# Fitting an antibody to a bacterial GAF domain

This site on a bacterial GAF domain-containing protein posed a mixed chemical problem. Its loops and strands placed acidic side chains beside aromatic and aliphatic ones, so a binder had to cover greasy surface without stranding charges away from water.

Target sequence: MNSDAILNDHMIAEATLTAHLLDVALKAGYTTDQINDLLCEIANKTAISEFWISDETGQVVYTNIPDIEFSFGTDPSGTEQAAAFAKLLTEDASVVVQPFMNRTYDHQSFKYVAVRGVDQARVVQVGISANNM

Starting antibody Fv: VH: QVQLVQSGAEVKKPGSSVKVSCKASGGKFSDLNINWVRQAPGQGLEWMGGIILAYDITNYAQKFQGRVTITADKSTSTAYMELSSLRSEDTAVYYCARAIRRSQDFPILIAVWGQGTTVTVSS VL: QSVLTQPPSASGTPGQRVTISCSGSSSNIGRYDVNWYQQLPGTAPKLLIYDNNKRPSGVPDRFSGSKSGTSASLAISGLQSEDEADYYCAAWDDSLGTVVFGGGIKLTVL

Computed backbone of the complex, before any changes:
Amino acid sequence: MNSDAILNDHMIAEATLTAHLLDVALKAGYTTDQINDLLCEIANKTAISEFWISDETGQVVYTNIPDIEFSFGTDPSGTEQAAAFAKLLTEDASVVVQPFMNRTYDHQSFKYVAVRGVDQARVVQVGISANNM
Amino acid sequence: QVQLVQSGAEVKKPGSSVKVSCKASGGKFSDLNINWVRQAPGQGLEWMGGIILAYDITNYAQKFQGRVTITADKSTSTAYMELSSLRSEDTAVYYCARAIRRSQDFPILIAVWGQGTTVTVSS
Amino acid sequence: QSVLTQPPSASGTPGQRVTISCSGSSSNIGRYDVNWYQQLPGTAPKLLIYDNNKRPSGVPDRFSGSKSGTSASLAISGLQSEDEADYYCAAWDDSLGTVVFGGGIKLTVL
């Protein structure tokens, strides 16, 4: 079995669990700050380095990453790297998987996998650093 | 809102070094991505490099690699840019700036600027 | 020379619409959003437009931006004397691994 295929399957499971965790947390009345604190705790304790969770417009509304202004948008044909994840908002795609790639500013190798939200239309994305493997 | 206040103007001789400070307030310093941009007299803006404080990762523009060192002191909420082996063409206003992350691929947006520090290199 | 190309100057009279151009390549504007900075004389640059067409809080709606292909434009409608400044476009560039700026355009209000 290909190690990339195994990692993809695990990351899909992680993103799916995150989507369900979010649904449960919102039903339990968690605030945005409480959800972000939970994501930070998970990231500090696991190999998941980054969480990126959007609203229905693709705007990121939950994350463990500080000091950001980021939207996936709604046009998957866009030229930006993140644009492909908008398929989860506007097309039949239920999963988007990217390979490990070096990030443009910090040159760190990251892999991103996302699924559709369960409570509403969302991108629910997890990111793993090559260093955590 | 994050505010950036820089150290005062400096006059330096060729071959020496300068270290400019940038004190941040109004936010959590360890979350910031501090960048440095310079502007020679009558010229445009030139990105020099930055520090990602959450990870202590520095990135430098190729032009300045080997001459620039960017550091930070989290206890005083202050970032520093040191430029060595100064030449007359290094005469410029040096700005620190807060950059924000624009996607998971990690391009940046320079959002907030310090007031600038004039460095004059002359014999 | 600047990686992004801007004309060196432009002018207009109060009340007019002025358009300021910025030209790049597939490694910068063709892939990444364009940001615009206003630099008033003797001051630091200020973020004017981000993500091609969005205004930060406090920027008047007479400032607007657009992007097409590898080029971007800043438009100023209802030109006012306080708009006299230098204007810079900026974007991330994959080839250089840096933020790249236009050479700046000096706008004079006559």

All structures and outcomes here came from computation, not from experiment. Numbering runs sequentially along each chain, and each round was built on and compared with the best design so far.

## 1. Heavy-chain A54F

With A54F in CDR-H2, the modelled interaction got much stronger. Alanine had made no steady contact, whereas phenylalanine lay against target I65 and P66, probably covering nonpolar surface that a methyl group could not reach. The substitution was kept.

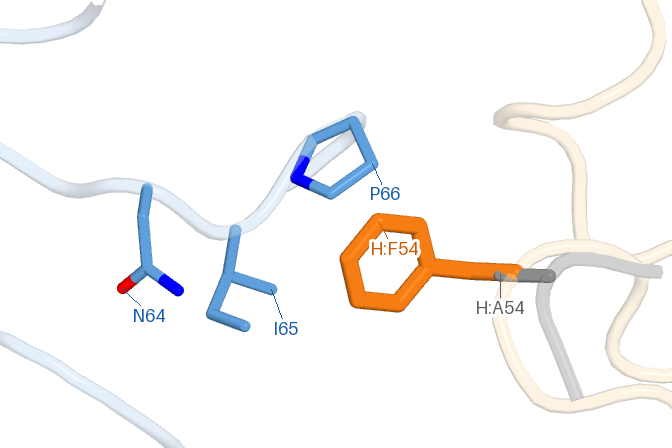
Heavy-chain A54F, with the old side chain gray, the new one orange, and target N64, I65 and P66 blue. Only one of the repeated predictions is pictured each time, with dashes for its possible hydrogen bonds; some don't hold up in repeat predictions, and the text doesn't count them.

## 2. Heavy-chain R101F

The CDR-H3 variant R101F was expected to be a weaker binder and was dropped. Arginine had formed a salt bridge with target E50 while resting against W52, I65 and I68. Phenylalanine kept the backbone hydrogen bonds to target D67 and E69 and touched I68 and Y105, but lost E50, W52 and I65. A ring apparently could not replace a long, positively charged side chain.

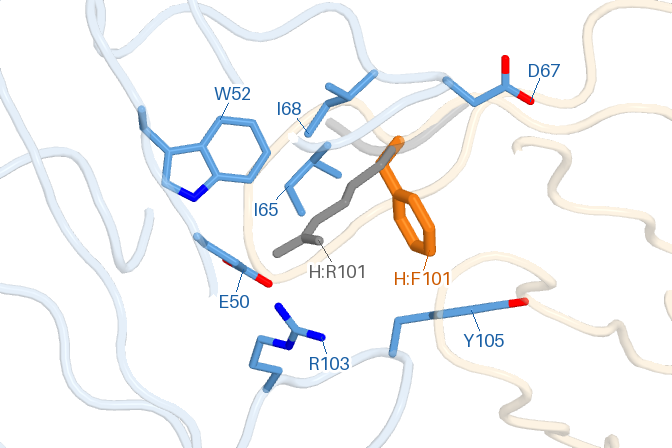
Heavy-chain R101F near target E50, W52, I68 and Y105.

## 3. Heavy-chain Q104S

Q104S in CDR-H3 made the modelled interaction much weaker. Serine still sat among the target's aromatic residues, but lost glutamine's hydrogen bonds to target Q98 and Q125 and its contact with A82. It was probably too short to reach those partners, and glutamine stayed.

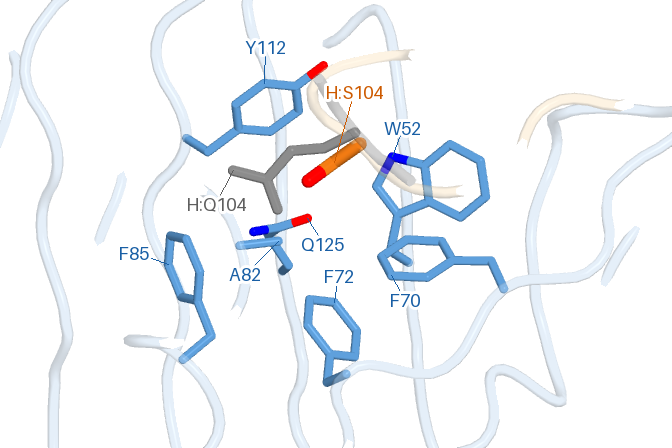
Heavy-chain Q104S among target W52, F70, A82, Y112 and Q125.

## 4. Heavy-chain L32I

A much weaker binder was predicted for L32I in CDR-H1, so leucine remained. Either isomer only grazed target D67, although heavy-chain D105 lost its packing against target T104. The contacts did not explain so large an effect.

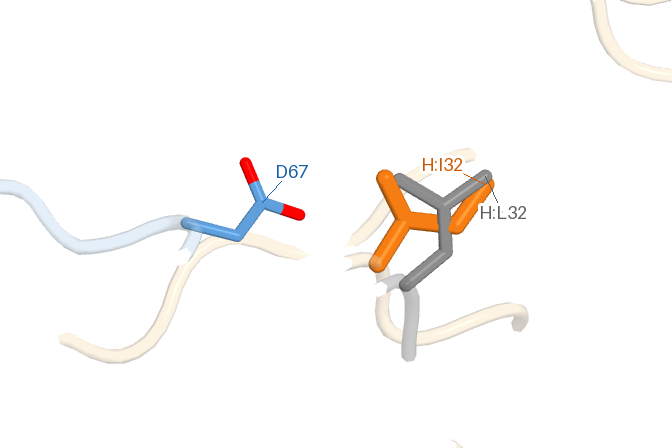
Heavy-chain L32I beside target D67.

## 5. Heavy-chain I100Y and R101V

Pairing I100Y with R101V in CDR-H3 greatly weakened the modelled interaction, and neither was kept. Tyrosine touched target D67 and I68, where isoleucine had touched I68 and E69. Valine preserved the backbone hydrogen bonds but gave up arginine's packing and its salt bridge to target E50. That loss was a plausible cause, though the substitutions were not tested separately.

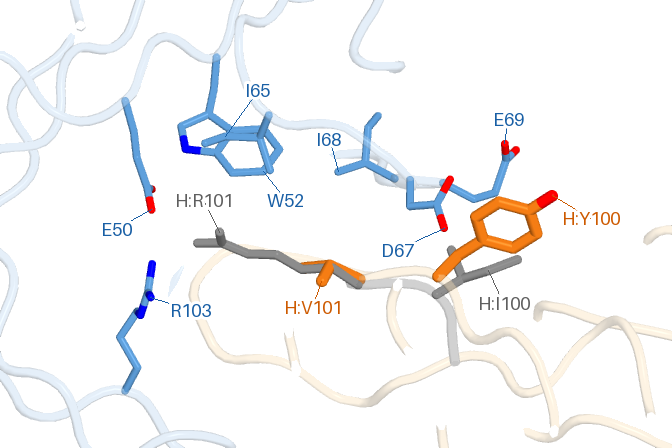
Heavy-chain I100Y and R101V with target E50, W52, D67, I68 and E69.

## 6. Heavy-chain Y55F

The design with Y55F in CDR-H2 was expected to bind more weakly. Removing the hydroxyl removed a hydrogen bond to target E50, leaving a ring against I65. The polar contact seemed worth more than the nonpolar one, and tyrosine was retained.

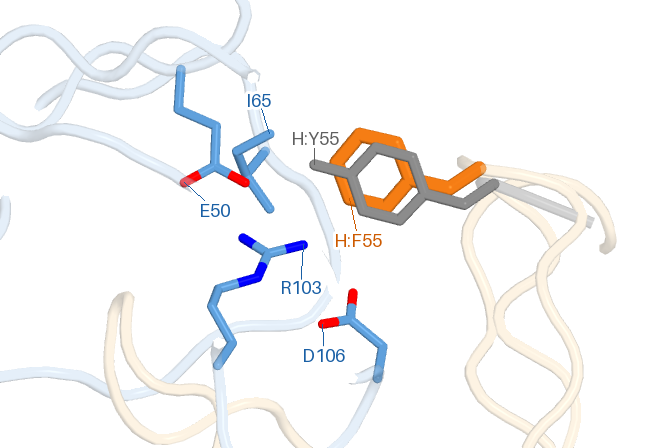
Heavy-chain Y55F near target E50 and I65.

## 7. Heavy-chain N35W and light-chain W92Y

When heavy-chain N35W (CDR-H1) came with light-chain W92Y (CDR-L3), the modelled interaction got far weaker. Asparagine had hydrogen-bonded to target Y105, which the new tryptophan merely brushed. The smaller light-chain ring kept target T104 but no longer covered Y105. Both changes reduced contact with the same tyrosine, so either could have contributed, and both were discarded.

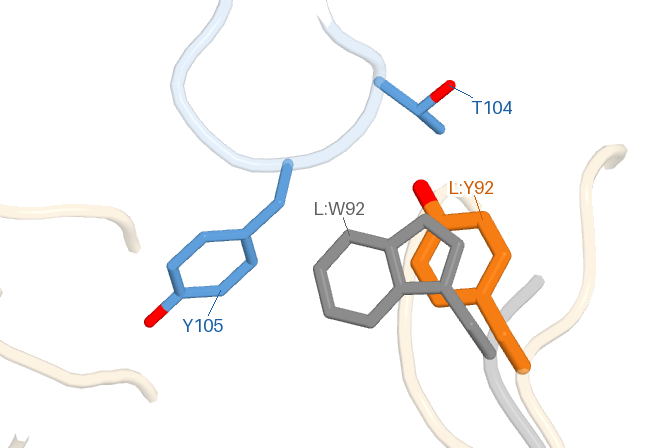
Light-chain W92Y beside target T104 and Y105.

## 8. Heavy-chain D31F

D31F in CDR-H1 was expected to give a much weaker binder and was set aside. Phenylalanine touched target P66 just as aspartate had, gaining no new partner. Meanwhile heavy-chain R101 lost its backbone hydrogen bond with target D67, and heavy-chain Q104 its bond to target Q98, suggesting that the ring disturbed the seating of CDR-H3.

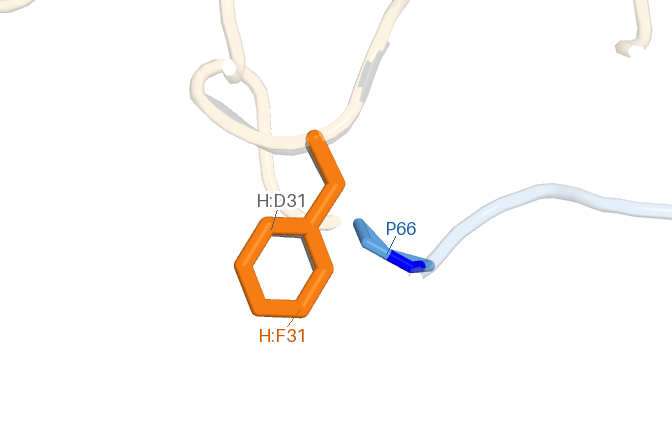
Heavy-chain D31F next to target P66.

## 9. Heavy-chain G50F

The modelled interaction weakened with G50F in CDR-H2. Glycine had scarcely reached target Y105, while phenylalanine pressed against Y105 and D106. However, hydrogen bonds from heavy-chain N59 to the target Y105 backbone and from heavy-chain Q104 to target Q98 disappeared. The bulk may have displaced useful contacts, and glycine stayed.

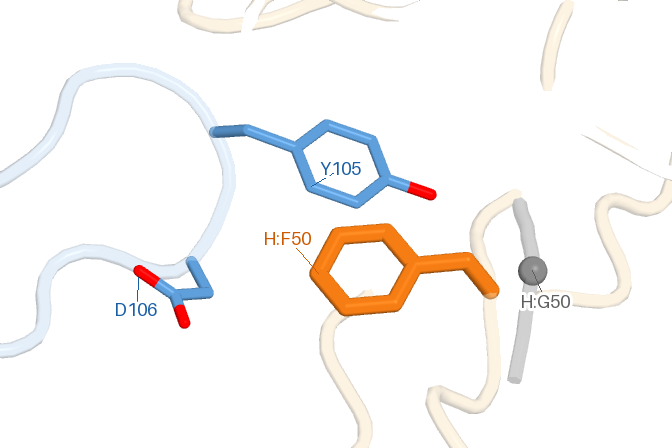
Heavy-chain G50F with target Y105 and D106.

## 10. Heavy-chain I108R

Predicted binding fell sharply with I108R in CDR-H3, which was not carried forward. Isoleucine had rested against target Y105, but arginine could not be placed reliably. A charge may have suited this nonpolar contact poorly, although the uncertain geometry left that a guess.

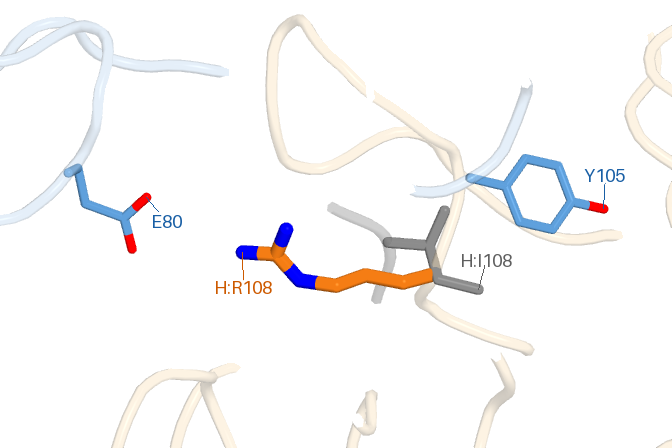
Heavy-chain I108R with target E80 and Y105.

## 11. Heavy-chain F106G and A111K

Together, F106G and A111K in CDR-H3 were expected to make a stronger binder, and both were kept. Glycine gave up the ring's packing against target R103, Y105 and D106. Lysine formed a salt bridge with target E69 where alanine had made no steady contact, and heavy-chain R102 also gained a salt bridge to it. Better charge pairing or a less crowded loop could have helped, but neither substitution was isolated.

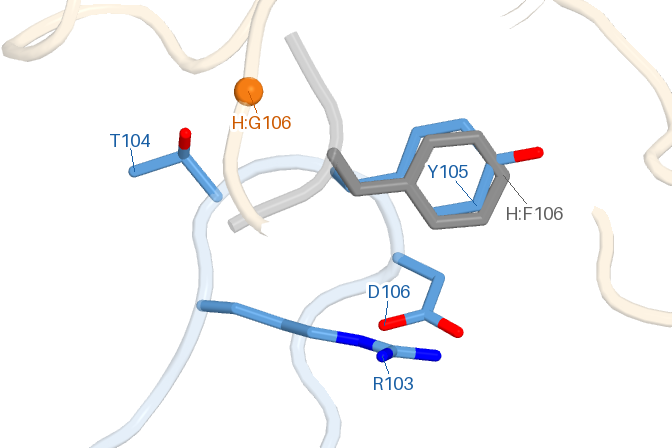
Heavy-chain F106G beside target R103, T104, Y105 and D106.

## 12. Heavy-chain Y55D and G106L

Combining Y55D in CDR-H2 with G106L in CDR-H3 left the modelled interaction much weaker, so both were dropped. Aspartate lost the hydrogen bond to target E50 and may have been repelled by that acid. Leucine recovered the earlier phenylalanine's contacts with target R103, Y105 and D106, but whether that helped or hurt was unresolved.

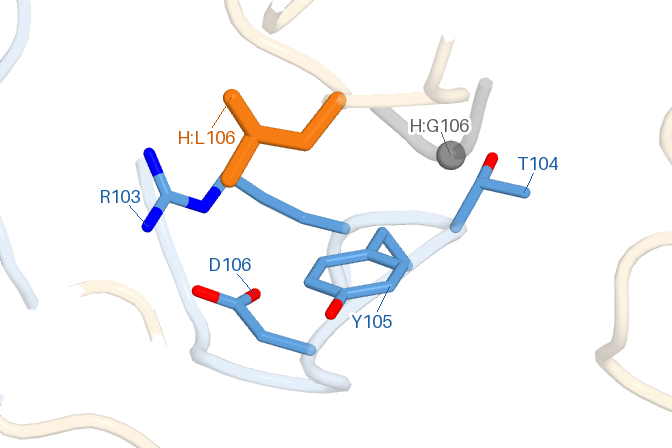
Heavy-chain G106L near target R103, T104, Y105 and D106.

## 13. Heavy-chain N59Y

N59Y in CDR-H2 was predicted to weaken binding greatly. Asparagine had by then been hydrogen-bonding to target H107. Tyrosine leaned on target Y105 instead, and heavy-chain I57 lost contact with target D106. A small polar residue apparently fitted better, and asparagine remained.

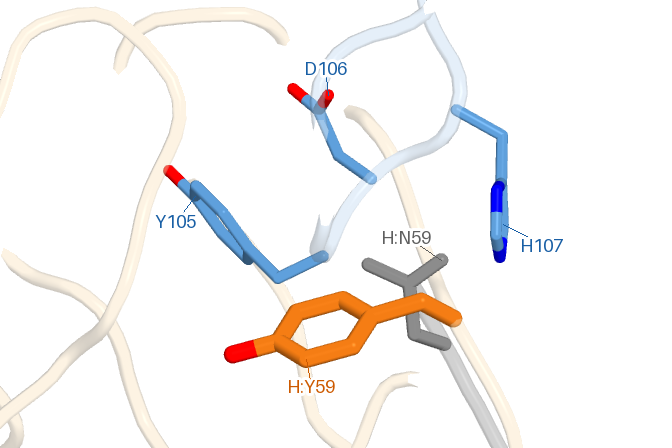
Heavy-chain N59Y with target Y105, D106 and H107.

## 14. Heavy-chain I100H

A weaker binder was expected from I100H in CDR-H3. Isoleucine had spanned target D67 and E69, whereas histidine engaged only D67, adding a hydrogen bond. That bond may not have repaid the lost packing and the cost of burying a polar ring. Isoleucine stayed.

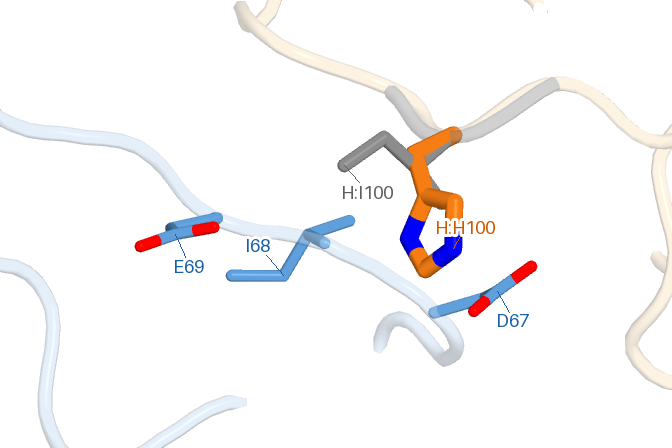
Heavy-chain I100H alongside target D67, I68 and E69.

## 15. Heavy-chain R101E

Reversing a CDR-H3 charge with R101E made the modelled interaction far weaker. Glutamate kept the backbone pairing, touched target I65 and hydrogen-bonded to Y105, but lost the E50 salt bridge and the packing against W52 and I68. As with phenylalanine and valine, losing E50 and W52 probably mattered, and arginine was retained.

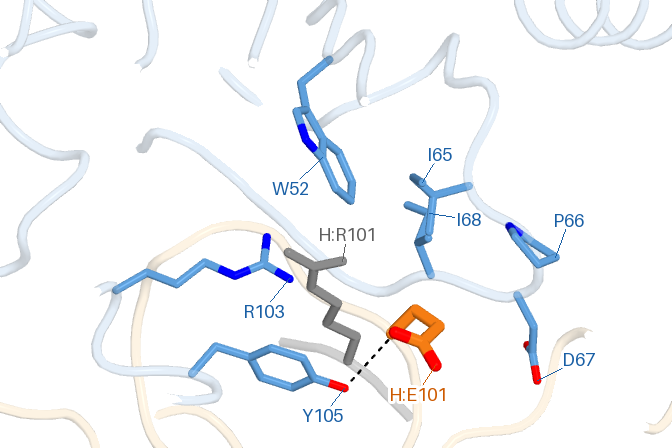
Heavy-chain R101E among target W52, I65, I68 and Y105.

## 16. Heavy-chain R102K

With R102K in CDR-H3, the modelled interaction got stronger, and lysine was kept. It preserved the salt bridge to target E69 but shed arginine's packing there and its hydrogen bond to that residue's backbone. Heavy-chain S103 also lost touch with target F70, so the contacts did not explain the gain.

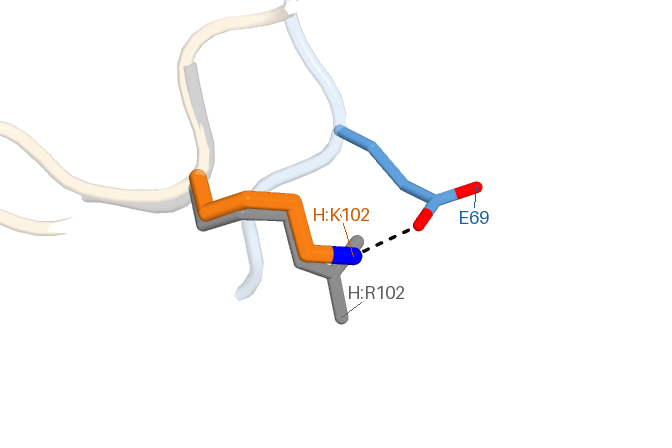
Heavy-chain R102K beside target E69.

## What the target wanted

The best design overall carried heavy-chain A54F, R102K, F106G and A111K, and was expected to be a much stronger binder than the start.

Final Fv: VH: QVQLVQSGAEVKKPGSSVKVSCKASGGKFSDLNINWVRQAPGQGLEWMGGIILFYDITNYAQKFQGRVTITADKSTSTAYMELSSLRSEDTAVYYCARAIRKSQDGPILIKVWGQGTTVTVSS VL: QSVLTQPPSASGTPGQRVTISCSGSSSNIGRYDVNWYQQLPGTAPKLLIYDNNKRPSGVPDRFSGSKSGTSASLAISGLQSEDEADYYCAAWDDSLGTVVFGGGIKLTVL

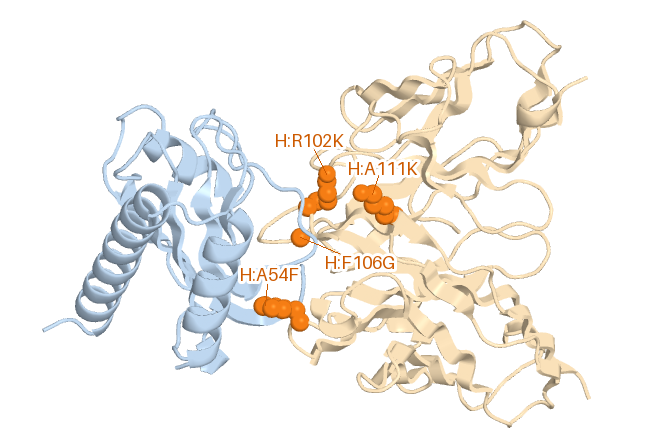
The final complex, with the target pale blue, the binder pale orange and the side chains that differ from the start as orange spheres.

The predictions favored an interface centred on heavy-chain CDR-H3. There, arginine at 101 reached target E50 and W52, glutamine at 104 made hydrogen bonds amid aromatic residues, and isoleucines at 100 and 108 supplied nonpolar packing. Lysine at heavy-chain 102 suited target E69. Heavy-chain G106 and K111 were favored only as a pair, and the K111 salt bridge was not among the final contacts.

Around that core, the models favored a hydrophobic ring at heavy-chain 54 over target I65 and P66, a tyrosine hydroxyl at heavy-chain 55 for target E50, and probably tryptophan at light-chain 92 against target T104 and Y105. They disfavored large rings at heavy-chain 31, 50 and 59, a short side chain at 104, a positive charge at 108, every replacement tried at 101, and even isoleucine at 32.